Designing a minibinder against a MobV family relaxase

The target is a MobV family relaxase from the Bacillus cereus group, possibly just one domain of the protein. Relaxases nick plasmid DNA to begin its transfer between cells.

Target sequence: MAHVQKYTKGNVQGLSIHWDRKTEKHSNLDIDKERSDLNYDLCEKEGDTLFRMNQRLSEVHALKRNDLKVCADWVVTLPENLKGISEKEQREFFEKTYEFLANRYGGEKNVLSANVHMDETTPHMHFAFIPVVWDKKKQREKVSAKEVLTRKELKTFHQDLDVFLKQEIPHIYKEGILNDKT

Starting binder, 68 residues: QLNMSPEEIERLAERMVREYLERRRRAGPGADDVPPFLPEDEPIIAAMTDRQFALFMRHYNRYLEENQ

The site centers on a helical stretch of the target that includes G10, N11, Q13, G14, L15, I17, H18, R21 and K22. Around it lie the target's strand residues H117 and H124 and loop residues T8, K64, R65, N66, D119 and E120. All structures and binding effects here are computed, and none has been tested by experiment.

Every mutation is in the binder. Each mutant is built on and compared with the working design, meaning the best one so far.

1. What happens when F37K and F53W are made together? The pair is predicted to strongly destabilize the complex. The binder's loop residue F37 rests on the target's Q13 and G14, while F53, in helix 3, covers the target's G14, L15 and H18. The mutant has no reliable modeled pose. Lysine may be too polar for this surface, or tryptophan too bulky, but the effects cannot be separated.

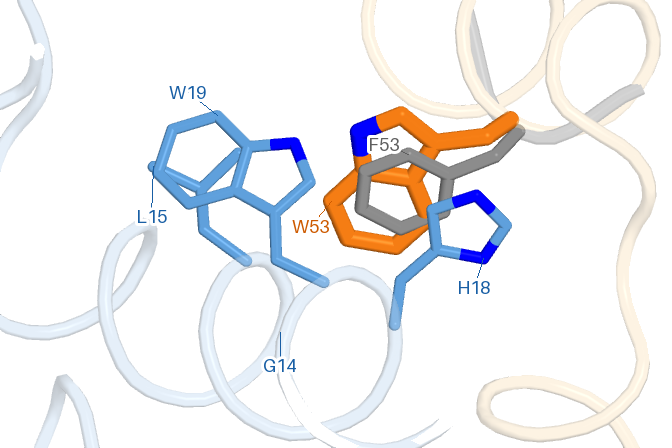
F53W overlaid on the earlier design's pose near target G14, L15, H18 and W19, with the old side chain gray, the new one orange and target residues blue. In every panel, a dashed line is a polar contact in that particular model; some don't hold up in repeat predictions, and the text doesn't count them.

2. How does F37Y fare alone? It is computed to be unfavorable. Tyrosine keeps the ring that lies against the target's Q13 and G14 and adds only a hydroxyl. The mutant's placement is uncertain, but a plausible inference is that this spot prefers an entirely nonpolar side chain.

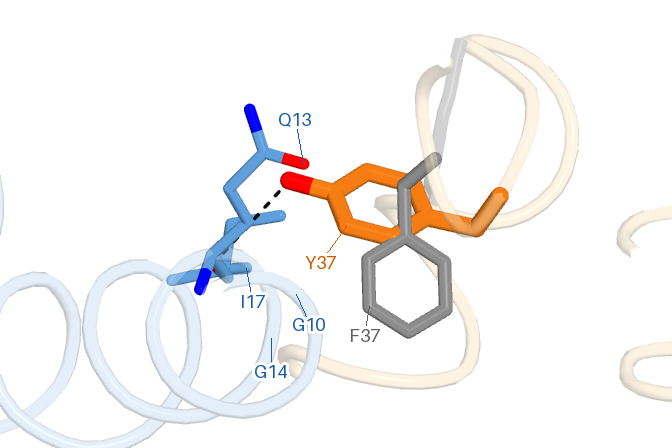
F37Y with target G10, Q13, G14 and I17.

3. What does E42D do in helix 2? The prediction is a sharp destabilization of the complex. The binder's E42 lies against the target's I17, presumably through the carbon portion of its side chain. Aspartate keeps the charge but is one carbon shorter, so reach may matter, though no dependable pose emerges to confirm it.

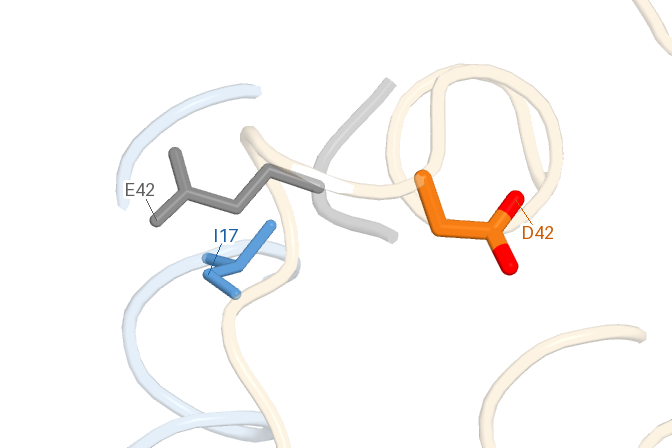
E42D beside target I17, overlaid on the earlier design's pose.

4. What about V34P with Y60R? This combination is computed to be unfavorable. The binder's V34 is a loop residue without a lasting target contact, and Y60, in helix 3, only grazes the target's N11. Proline restricts the backbone and arginine adds charge, but the sparse old contacts and an uncertain new pose leave the result unexplained.

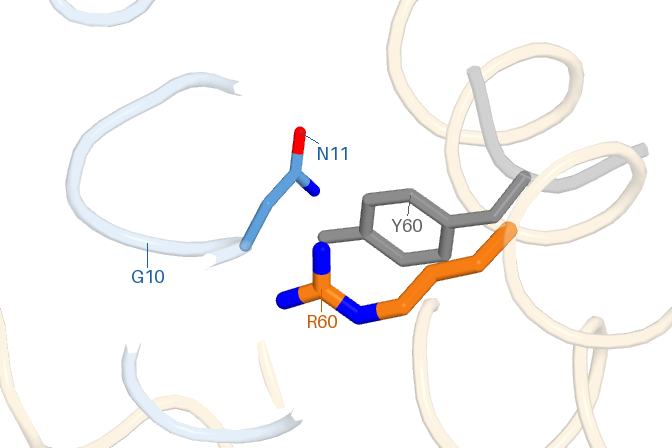
Y60R near target G10 and N11.

5. How does the binder respond to D32A plus E42D? Together they are predicted to destabilize the complex greatly. Alanine removes a charge from the binder's loop where it brushes the target's K64 and N66, and the mutant cannot be placed reliably. E42D already does poorly alone, so this says little about D32A.

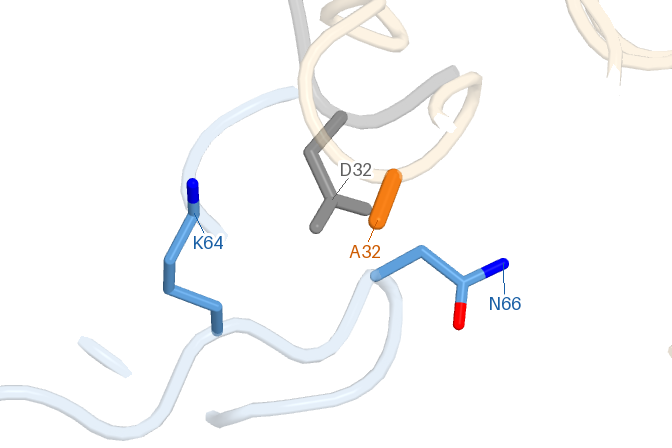
D32A near target K64 and N66, overlaid on the earlier design's pose.

6. What comes of combining P36L, F37Y and E42A? The trio is computed to be highly unfavorable, with no trustworthy pose. It alters the binder's contacts with the target's G10, Q13, G14 and I17 all at once. Alanine may be too short to cover I17, and F37Y is already a predicted liability, but the blame cannot be divided.

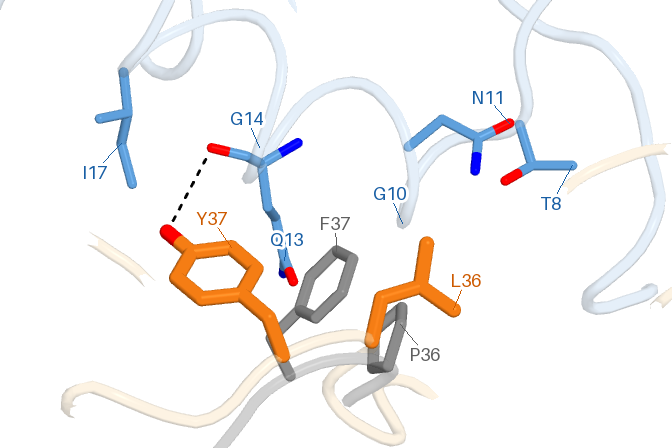
F37Y and P36L with target T8, G10, N11, Q13, G14 and I17.

7. And P36S with F37Y? These mutations are predicted to destabilize the complex. Serine replaces the binder's rigid proline, which sits against the target's G10, with a small, more flexible residue. The pose is again unresolved, and since F37Y alone gives a similar result, serine's own effect is unclear.

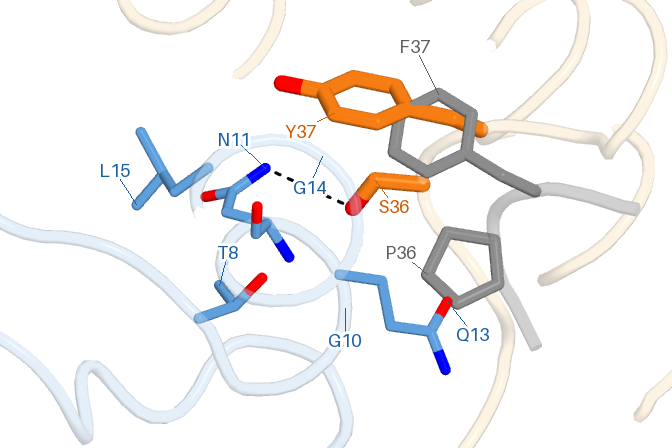
F37Y and P36S with target T8, G10, N11, Q13, G14 and L15.

8. What is the effect of D32T and T49S? The two are predicted to stabilize the complex, and both enter the working design. The binder's T32 skims the target's K64 and N66, just as aspartate did. S49, in the loop before helix 3, keeps a faint contact with the target's H18 and adds one with E120. Such small shifts neither explain the gain nor show which mutation supplies it.

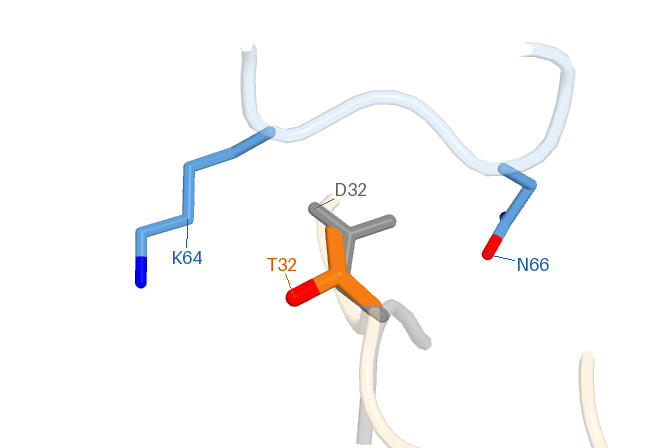
D32T beside target K64 and N66.

9. How does E42R compare? It is computed to be very unfavorable. Arginine has the length to reach the target's I17 but reverses the charge, and no convincing pose results. The target's nearby R21 might repel it. Taken with E42D, this suggests that both length and charge matter here.

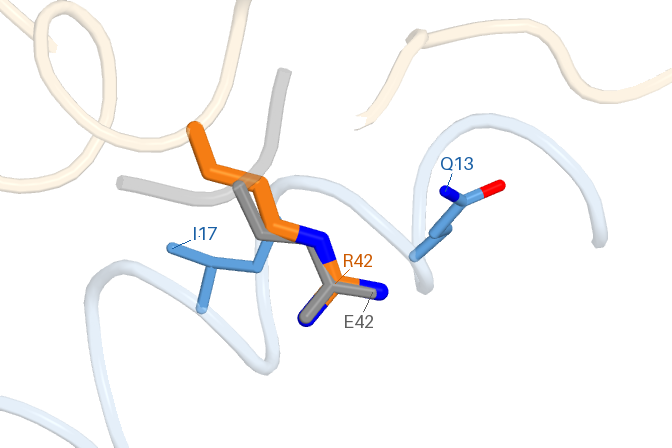
E42R near target Q13 and I17.

10. What follows from E42Y and D50E? A large destabilization of the complex is predicted. The binder's D50, in helix 3, hydrogen-bonds to the target's H18 and H117 and to E120 through a backbone group, and forms a salt bridge with the target's K22. Glutamate could overshoot these partners, while tyrosine puts a bulky, uncharged ring by the target's I17. With two mutations and an unsettled pose, either could be responsible.

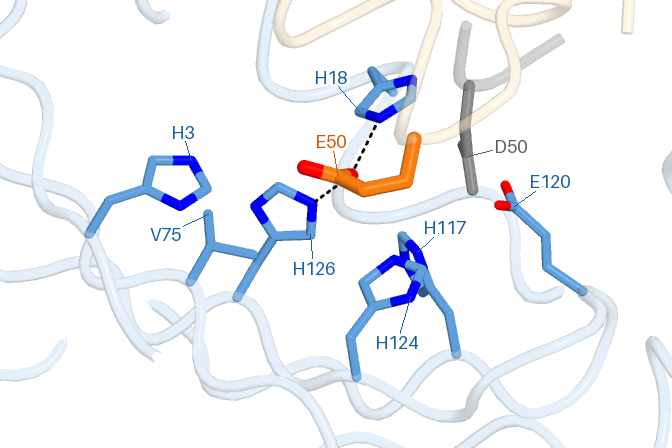
D50E with target H3, H18, V75, H117, E120, H124 and H126.

11. What if E42D is paired with D50K? This mutant is computed to be strongly unfavorable and lacks a reliable pose. The binder's D50 sits near the target's acidic D119 and E120, which lysine might suit, but lysine would also face the target's positive K22. Because E42D is present, the cost of reversing this charge remains unknown.

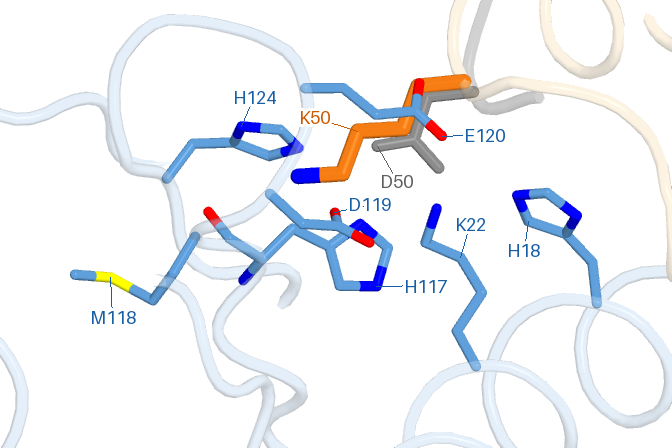
D50K overlaid on the earlier design's pose, with target H18, K22, H117, M118, D119, E120 and H124.

12. What does D50H do by itself? It is predicted to destabilize the complex. Histidine can form hydrogen bonds, but it is larger and cannot make a salt bridge with the target's K22. Although its placement is uncertain, the result suggests that a compact carboxylate suits this cluster of lysine and histidines, despite the neighboring acids.

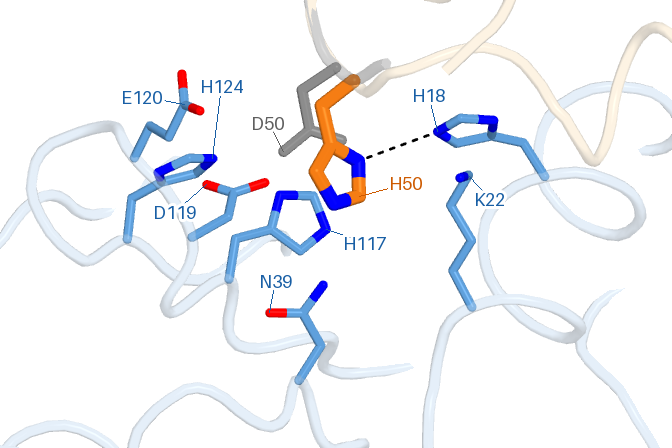
D50H with target H18, K22, N39, H117, D119, E120 and H124.

13. How do E8D, I44T and H59L fare as a set? They are predicted to stabilize the complex greatly, and all three join the working design. They sit in helices 1, 2 and 3, respectively, and none touches the target consistently before or after. Elsewhere, the binder's T32 gains a contact with the target's R65. An effect on the binder's own fold is possible, but the contacts do not account for so large a change.

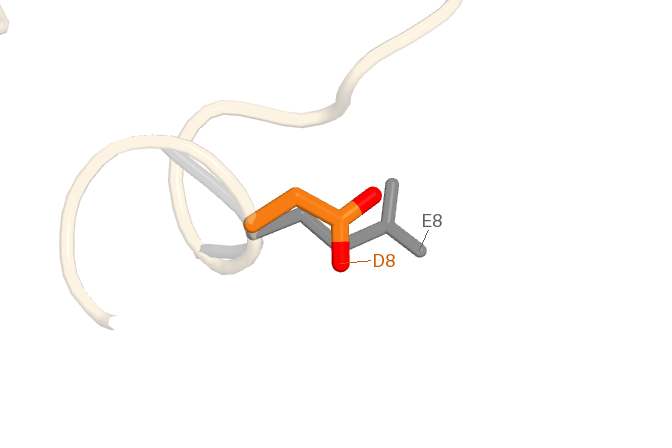
E8D, with no target residue close enough to draw.

14. What happens with P36Y in the loop? It is computed to be favorable and is carried into the working design. Proline rested only on the target's G10. Tyrosine covers both G10 and N11, hydrogen-bonds to the target's T8 and makes a backbone hydrogen bond to its Q13. These additions seem to outweigh two lost contacts, binder R24 with target N66 and binder T32 with target R65.

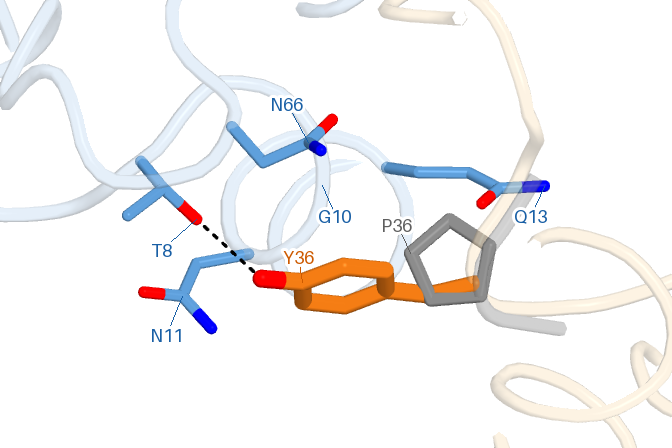
P36Y with target T8, G10, N11, Q13 and N66.

15. What about Y20V, A31Y and Y36F together? The modeled complex is severely destabilized. The binder's Y20, in helix 1, lightly touches the target's N66, and loop residue A31 makes a backbone hydrogen bond to it. Valine removes bulk there, tyrosine adds it, and Y36F deletes the hydroxyl that could bond to the target's T8. No pose is dependable, and no single mutation can be blamed.

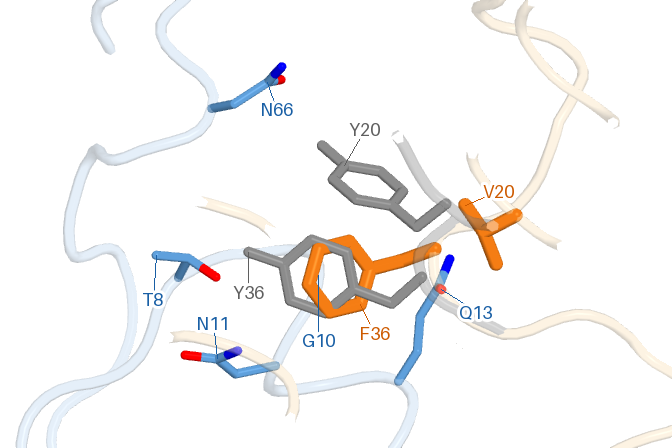
Y36F and Y20V with target T8, G10, N11, Q13 and N66.

16. How does Y36L compare? Leucine is computed to be unfavorable. It retains the contact with the target's G10 and the backbone hydrogen bond to Q13, but loses the packing against N11 and the hydrogen bond to T8. Tyrosine's advantage therefore probably comes from its ring and hydroxyl.

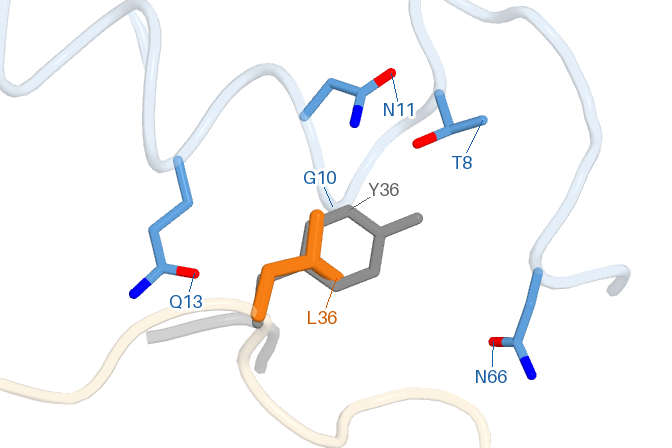
Y36L with target T8, G10, N11, Q13 and N66.

The best design overall is mutant 14, which carries E8D, D32T, P36Y, I44T, T49S and H59L. It is predicted to form a much more stable complex than the starting binder, and its interface is modeled with confidence.

Final sequence: QLNMSPEDIERLAERMVREYLERRRRAGPGATDVPYFLPEDEPTIAAMSDRQFALFMRLYNRYLEENQ

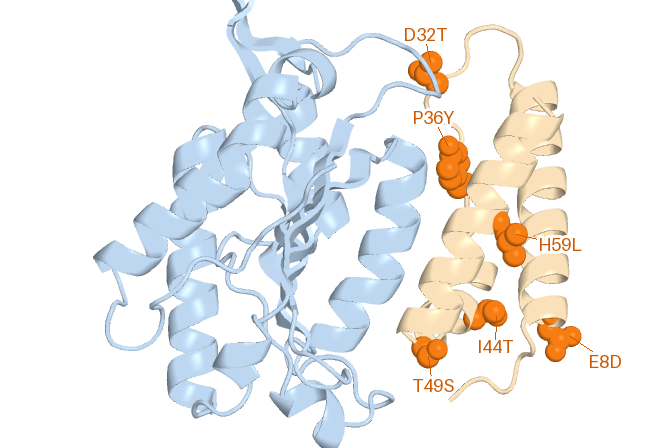
The whole final complex, with the target pale blue, the binder pale orange and side chains that differ from the start as orange spheres.

So what does this target want? The predictions favor aromatic cover for its glycine-bearing helix: tyrosine at binder position 36, spanning target G10 and N11 and bonding to T8, and phenylalanine at 37, over target Q13 and G14. They also favor two particular acids, glutamate at binder position 42 against target I17, and aspartate at 50 among target H18, K22 and H117.

Other modeled contacts persist without being tested individually. The binder's F53 lies over target G14, L15 and H18, its I45 meets I17, and its A46 meets R21. Binder M57 and N61 engage target N11, while binder A31 and T32 reach target N66 and K64. The predictions also favor keeping binder T32 with S49, and D8, T44 and L59 as a group.

The substitutions to avoid, by these predictions, are leucine or proline in place of the binder's Y36, tyrosine at 37, histidine at 50, and above all aspartate or arginine at 42.